Redesigning a minibinder for a bacterial ParB/Sulfiredoxin domain-containing protein

Target, a ParB/Sulfiredoxin domain-containing protein: MNTKSEKKRKFKFNKKFKPTPIDDGDEIYPNGIFKFNITKLTAHILSNANIFPLEQIDVKDLNVVSTDHLDKTTIKKADISKPIILAEISPGRFNIIDGNHRLEKAHRDGVEKIPAYRVMAEQHLAFLTSEKAYKTYIEYWNSKIDEMD

Starting binder: RRRREREREKRKALRVFGEIIRELAERIKELAEEFDISDKDWKKLVKRVRSNLKTLLRYILDDGDDPFDEDQIRQFGREIFSEIRDYFKRASEQ

Co-folded model of the target and the binder:
């Protein structure tokens, strides 16, 4: 019965979209073919804490990225009190874009809850680093909304 | 120049695309042996797979300014599989 509200989550293509600049030292997160600037996204989250509530999320509910590629020393040194970042990639589906080592440490240490910021697609879309990625993401997202029927 | 290099990158990306299709087909066969899903859910799965591959192909064929990156194309392939695996699990939980 929420078909109208689901269709409201479709994105309209913004012809005036300008990719977020990439400055020296910026970290780019490659969500497959959709690259976005996580350095600038993180700064945006921290500068707008009133918009991005800190959540406590059950560690058991989070999918851990394959541990074979995680650095053991970084896991051991990870500060699990530092919030991880979850980004909505398709409707209702979130990927960990910052904090994979923190999550793995929390899992290994048996920690029940970890702090996280949850970033919706509407909020991170602006941090895509190319017009090609932006165009593709709009089409991708809208196709995923259509699939929810 | 740039035109020839872009076309070489595009041909490489299309080769990787083909590898992704073959790998997905094998992994979906393995999931079908592990999980029992209805014909209705199977049809929905096929549509999801087709849609994801269409998105990737359109990205590869688009002559925009973003350079091709083989690792990113392969990473998107892994994201497609992750979505499909999650679909199999949920669909099997009737």
């Amino acid at each position: 019965m929420n078909t109208k509200s689901e269709k409201k989550r479709k994105f309209k293509f913004n012809k005036k979209f300008k990719p977020t600049p990439i400055d020296d030292g910026d970290e780019i997160y490659p969500n497959g073919i959709f690259k976005f600037n996580i350095t600038k996204l993180t700064a945006h989250i921290l500068s707008n804490a009133n918009i991005f509530p800190l959540e406590q999320i059950d560690v058991k509910d989070l999918n851990v990225v394959s541990t074979d590629h995680l650095d053991k020393t970084t896991i051991k040194k990870a500060d699990i009190s530092k919030p991880i970042i979850l980004a909505e990639i398709s409707p209702g589906r979130f990927n960990i874009i910052d904090g994979n080592h923190r999550l793995e440490k929390a899992h290994r240490d048996g920690v029940e809850k970890i702090p996280a910021y949850r970033v919706m697609a509407e909020q991170h879309l602006a941090f895509l680093t190319s017009e090609k990625a932006y165009k593709t993401y709009i089409e991708y997202w809208n196709s995923k909304i259509d699939e929810m029927d | 120049r740039r035109r020839r290099e872009r076309e070489r990158e595009k041909r490489k990306a299309l080769r990787v695309f083909g590898e992704i299709i073959r790998e997905l087909a094998e992994r979906i066969k393995e999931l079908a042996e592990e999980f029992d899903i209805s014909d209705k859910d199977w049809k929905k799965l096929v549509k999801r797979v087709r849609s994801n591959l269409k998105t990737l192909l359109r990205y590869i064929l688009d002559d925009g300014d973003d350079p091709f990156d083989e690792d990113q194309i392969r990473q998107f392939g892994r994201e497609i599989f992750s979505e499909i695996r999650d679909y199999f699990k949920r669909a099997s939980e009737q």

All structures and binding effects described here were computed, and none was measured.

1. Due to the binder substitutions Ile60 to Trp, Asp66 to Tyr, Phe68 to Glu and Phe76 to Met, the predicted interaction was severely undermined. Phe76 had rested against target Gly32, Ile33, Phe34 and Tyr140, and Asp66 had hydrogen-bonded to target Ser130. Losing either the ring or the carboxylate may have been costly, but the variant could not be placed reliably. The starting design remained the incumbent.

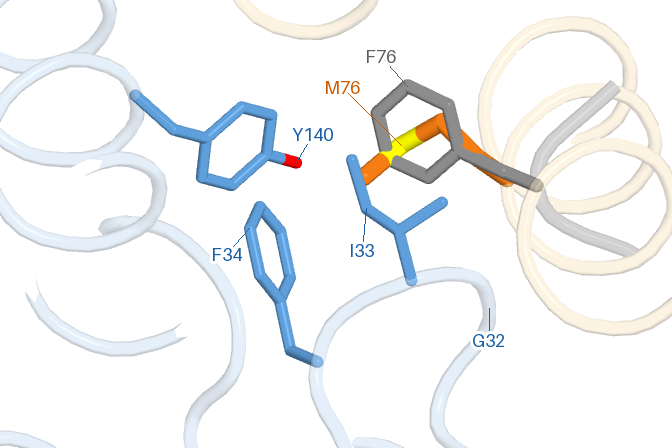
Phe76 to Met overlaid on the earlier pose, with the old side chain gray, the new one orange, and target Gly32, Ile33, Phe34 and Tyr140 blue. The close-ups each come from a single predicted structure, whose polar contacts are dashed; the text follows the consensus of the predictions, so the two can differ.

2. Thr55 to Ile with Phe81 to Tyr was likely an improvement, and the variant became the incumbent. In helix 2, Thr55 had touched target Tyr140, whereas the larger, nonpolar isoleucine reached target Glu139 too. Position 81 in helix 3 made no lasting target contact in either form, so better packing at 55 seemed the likelier cause, though neither substitution was tested alone.

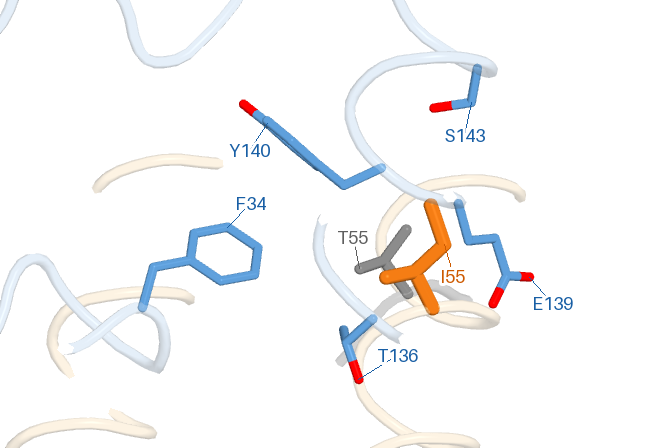
Thr55 to Ile beside target Thr136, Glu139 and Tyr140.

3. For this binder, Arg58 to His, Tyr59 to Leu, Asp62 to Phe and Asp66 to Gly were predicted to hinder binding greatly. Arg58, Asp62 and Asp66 had formed salt bridges with target Glu139, Lys135 and Lys35, respectively, while Tyr59 had lain against target Ile33, Lys132 and Thr136. No dependable pose emerged, plausibly because so much charge pairing and aromatic surface went at once. The incumbent stayed.

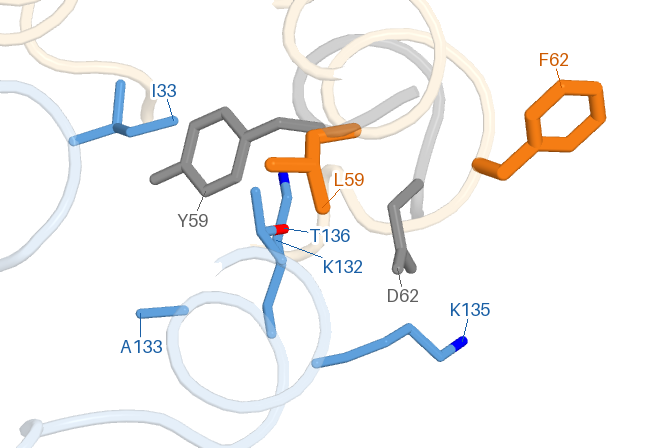
Tyr59 to Leu and Asp62 to Phe overlaid on the earlier pose, near target Ile33, Lys132 and Lys135.

4. Due to Asn52 to Thr, Tyr59 to Phe, Asp62 to Glu and Gly64 to Ser, the modelled interaction was reinforced, and all four were carried forward. The first three preserved their contacts, including the hydrogen bond from 52 to target Lys144 and the salt bridge from 62 to target Lys135. In the loop, Ser64 settled against target Lys132, which glycine had only grazed, and elsewhere binder Asp86 paired with target Arg93. No single substitution could be credited.

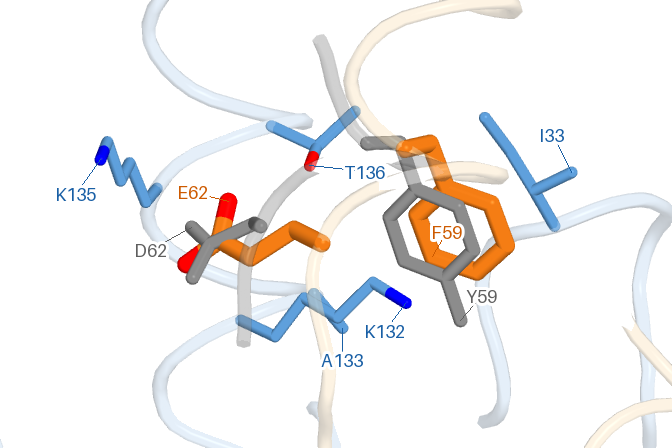
Tyr59 to Phe and Asp62 to Glu with target Ile33, Lys132, Lys135 and Thr136.

5. The combination of Thr52 to Ser, Gln75 to Gly, Ser82 to Ile and Glu83 to Leu was likely a setback, and was dropped. Ser52 still bonded to target Lys144, but Gly75 scarcely reached target Gly32. Ile82 and Leu83 traded polar bonds for packing against target Arg93 and Lys144, and binder Asp86 lost its salt bridge. This step alone could not show which loss mattered.

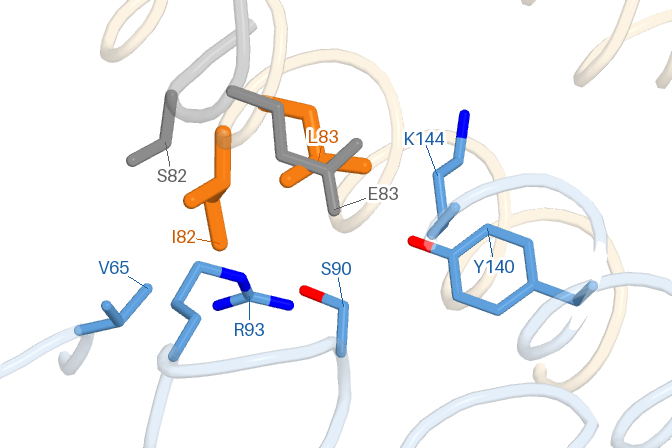
Glu83 to Leu and Ser82 to Ile near target Arg93, Tyr140 and Lys144.

6. For this binder, Phe35 to Tyr with Glu83 to Ala was computed to be roughly binding-neutral, so the incumbent stood. Binder position 35 had no persistent target contact either way. Glu83 had touched target Arg93, hydrogen-bonded to Tyr140 and paired with Lys144, while alanine merely brushed Arg93. Perhaps the glutamate's bonds only just repaid the cost of stripping water from its charge.

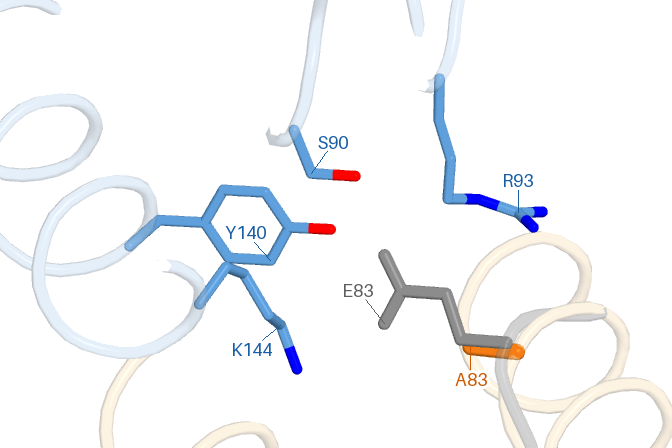
Glu83 to Ala among target Ser90, Arg93, Tyr140 and Lys144.

7. Due to Phe59 to Leu and Glu83 to Trp, the predicted interaction was badly undermined, and neither was kept. Leu59 held on to target Thr136 but lost Ile33 and Lys132, and binder Glu62 also let go of that lysine. Trp83 lay against target Arg93 and Lys144. The losses pointed toward the missing ring at 59, although tryptophan's bulk may have contributed.

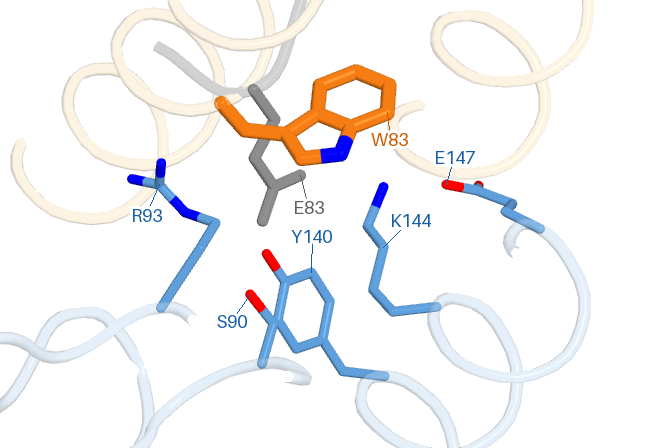
Glu83 to Trp beside target Arg93, Lys144 and Glu147.

8. Glu83 to Leu on its own was likely an improvement, and it entered the incumbent. Leucine gave up the hydrogen bond to target Tyr140 and the salt bridge to Lys144, instead nestling against target Arg93 and Lys144. Arginine and lysine have long hydrocarbon stems, which leucine could plausibly cover better than alanine. The setback in step 5 therefore seemed to involve the accompanying substitutions.

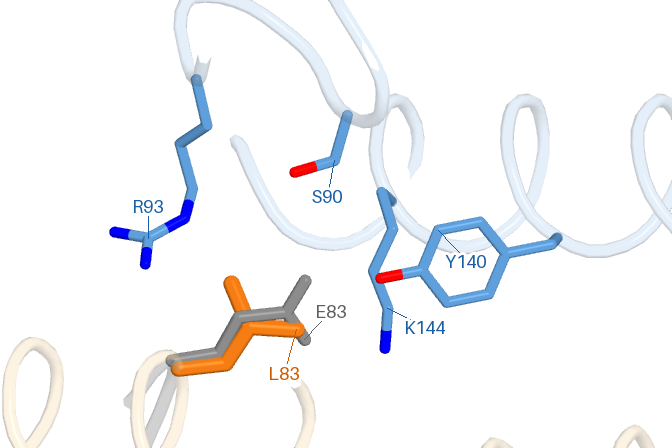
Glu83 to Leu with target Arg93, Tyr140 and Lys144.

9. For this binder, Asp66 to His was expected to hinder binding severely, and it was discarded. The loop aspartate had formed a salt bridge with target Lys35 and hydrogen bonds with Thr129 and Ser130. Histidine only leaned on Ser130, and binder Pro67 lost its backbone bond to target Lys35. A compact, negatively charged acceptor apparently suited this site better than a mostly neutral ring.

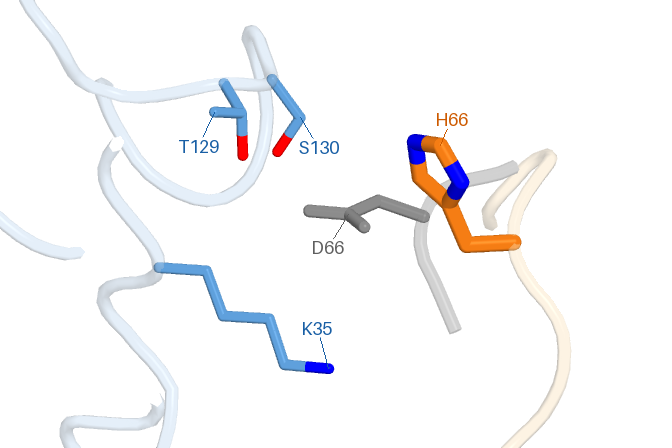
Asp66 to His beside target Lys35, Thr129 and Ser130.

10. Due to Phe59 to Tyr, Glu62 to Trp, Asp63 to Glu and Gln75 to Asn, the modelled interaction was greatly weakened, leaving the incumbent in place. Tyr59 retained the ring's packing and Glu63 reached target Lys132, but Asn75 only skimmed target Pro30 and Gly32. Trp62 lost the glutamate's hold on target Lys132 and Lys135, and binder Asp66 lost its hydrogen bonds. A disturbed loop was one plausible cause.

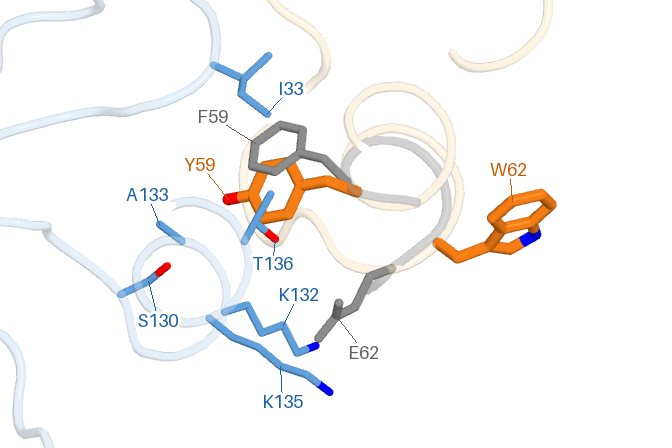
Phe59 to Tyr and Glu62 to Trp near target Ile33, Lys132 and Lys135.

11. Together, Arg58 to Asn, Glu62 to Tyr, Gln75 to Leu and Ser82 to Asp were likely a major setback, and were rejected. They removed the charges that had paired with target Glu139 and Lys135, along with the amide that had bonded to target Gly32. Without a trustworthy pose, the new contacts and each substitution's share of the loss remained unknown.

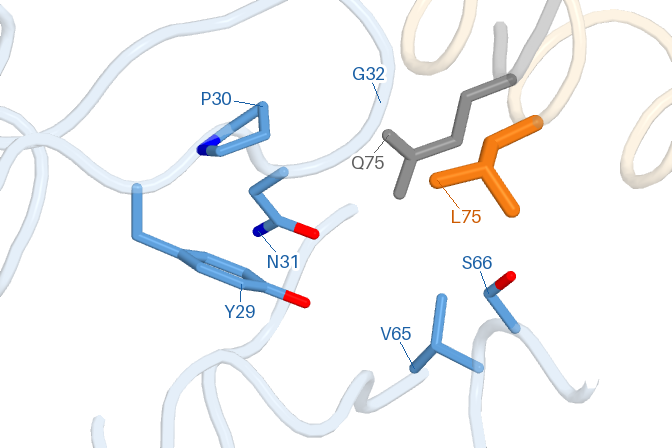
Gln75 to Leu overlaid on the earlier pose, near target Pro30, Asn31 and Gly32.

12. For this binder, Thr52 to Lys with Glu79 to Thr was predicted to hinder binding sharply, and the incumbent held. Lys52 replaced a hydrogen bond to target Lys144 with packing there and on Tyr140, a bond to Ser143 and a salt bridge with Glu147. However, Thr79 lost the salt bridge to target Arg93, and the binder's loop shed contacts at 62 and 66. The new contacts apparently did not make up for those lost.

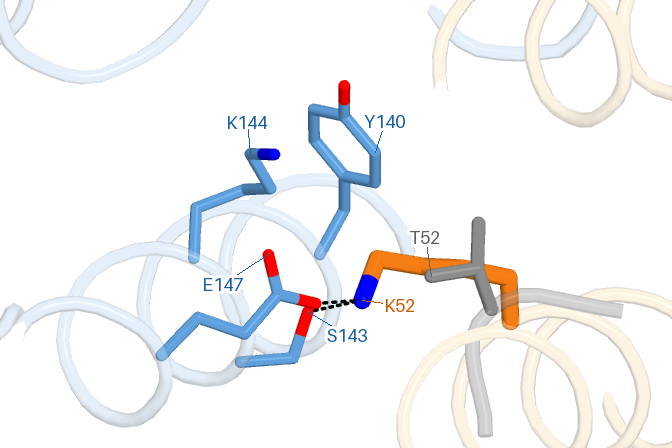
Thr52 to Lys with target Tyr140, Ser143, Lys144 and Glu147.

13. Due to Arg15 to Glu, Thr52 to Asp, Gln75 to Ser and Ser82 to Ile, the computed interaction was undermined, and none was retained. Position 15 in helix 1 had no stable target contact, and Ser75 kept the bond to target Gly32. Asp52 paired with target Lys144 but sat near the like-charged Glu147, while binder positions 82 and 86 lost their bonds to target Arg93. Either the repulsion or those losses could have hurt.

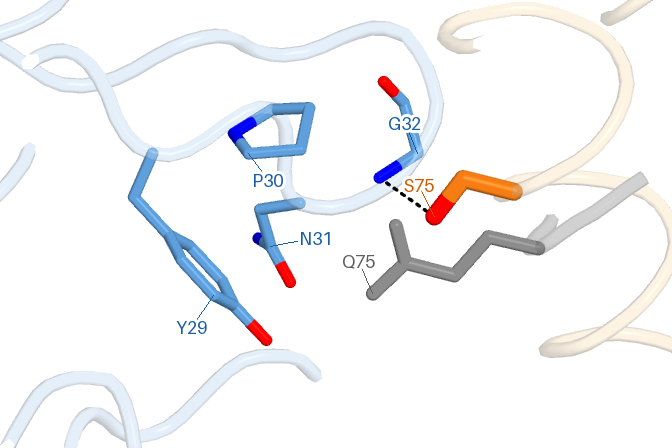
Gln75 to Ser beside target Tyr29, Pro30, Asn31 and Gly32.

14. Gln75 to Gly alone was likely a wash, so the incumbent kept glutamine. Packing against target Asn31 and Gly32 largely vanished, as did the bond to the Gly32 backbone, while binder Thr52 gained contact with target Tyr140 and binder Glu79 with target Asn95. This side chain appeared dispensable, shifting suspicion for step 5 toward Thr52 to Ser or Ser82 to Ile.

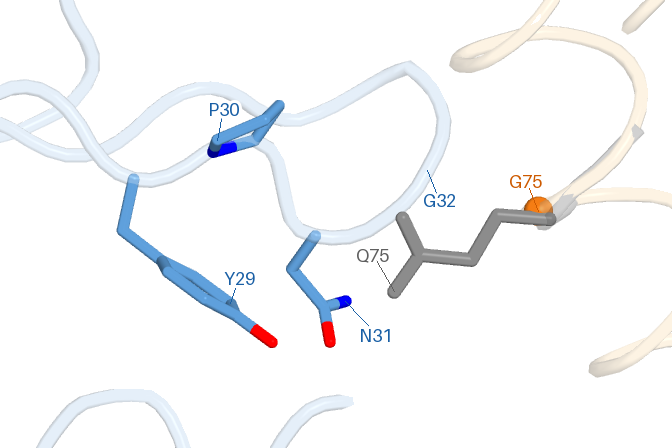
Gln75 to Gly near target Pro30, Asn31 and Gly32.

15. For this binder, Glu62 to Lys was expected to hinder binding greatly, and it was not adopted. The salt bridge to target Lys135 and the backbone bond to Lys132 disappeared, and binder Asp66 parted from target Lys35 and Thr129. A positive charge facing these lysines was probably repelled, unsettling the rest of the loop.

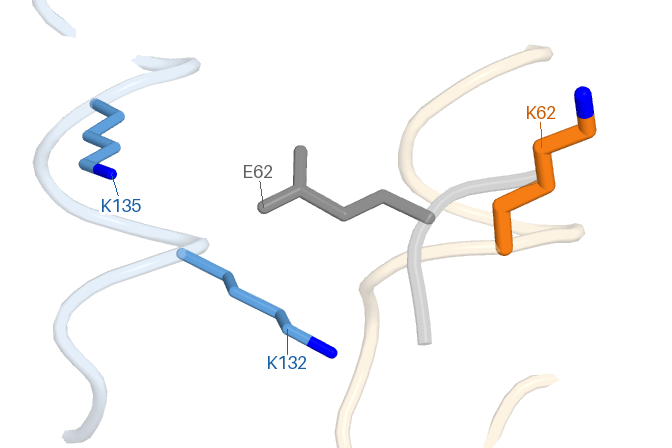
Glu62 to Lys beside target Lys132 and Lys135.

16. Due to Phe59 to Met, the predicted interaction was severely undermined, and phenylalanine stayed. Methionine kept contact with target Ile33 and Thr136 and the backbone bond to Lys132, but no longer packed against that lysine. Binder Glu62 also lost its hold there, as in step 7. A flat ring seemed to support target Lys132 in a way that neither methionine nor leucine could.

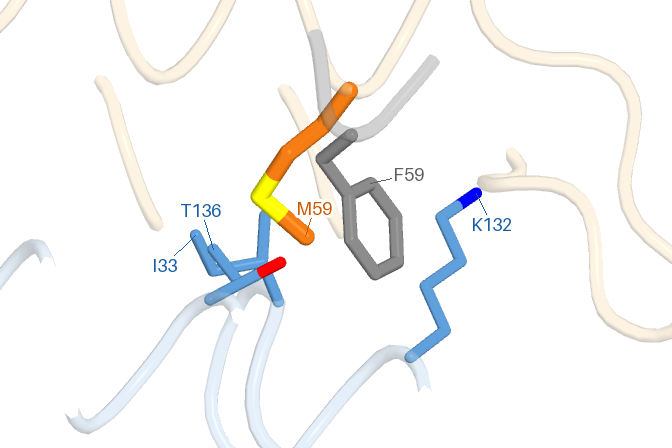
Phe59 to Met with target Ile33, Lys132 and Thr136.

The best design was the incumbent from step 8, predicted to bind far better than the start. It carried Asn52 to Thr, Thr55 to Ile, Tyr59 to Phe, Asp62 to Glu, Gly64 to Ser, Phe81 to Tyr and Glu83 to Leu.

Final binder: RRRREREREKRKALRVFGEIIRELAERIKELAEEFDISDKDWKKLVKRVRSTLKILLRFILEDSDDPFDEDQIRQFGREIYSLIRDYFKRASEQ

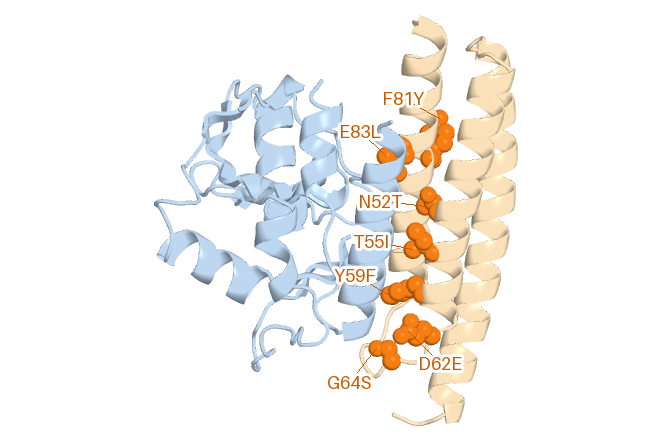
The whole final complex, with the target pale blue, the binder pale orange and the side chains that differ from the start as orange spheres.

Against this target, the predictions favored an aromatic ring at binder position 59, lying on target Ile33, Lys132 and Thr136, followed by an acidic loop. There, binder Glu62 paired with target Lys135, and binder Asp66 engaged target Lys35, Thr129 and Ser130. At binder position 83 they favored leucine over glutamate, even beside the positively charged target Arg93 and Lys144. Single substitutions supported each of these preferences.

With less certainty, because they changed only in groups, the predictions favored hydrophobic Ile55 and Phe76 around target Tyr140, a small polar Thr52 by target Lys144, Arg58 opposite target Glu139, and Glu79 and Ser82 bonded to target Arg93. Binder position 75 tolerated losing its side chain. The clearest changes to avoid were removing the ring at 59, reversing the charge at 62 and giving up the carboxylate at 66.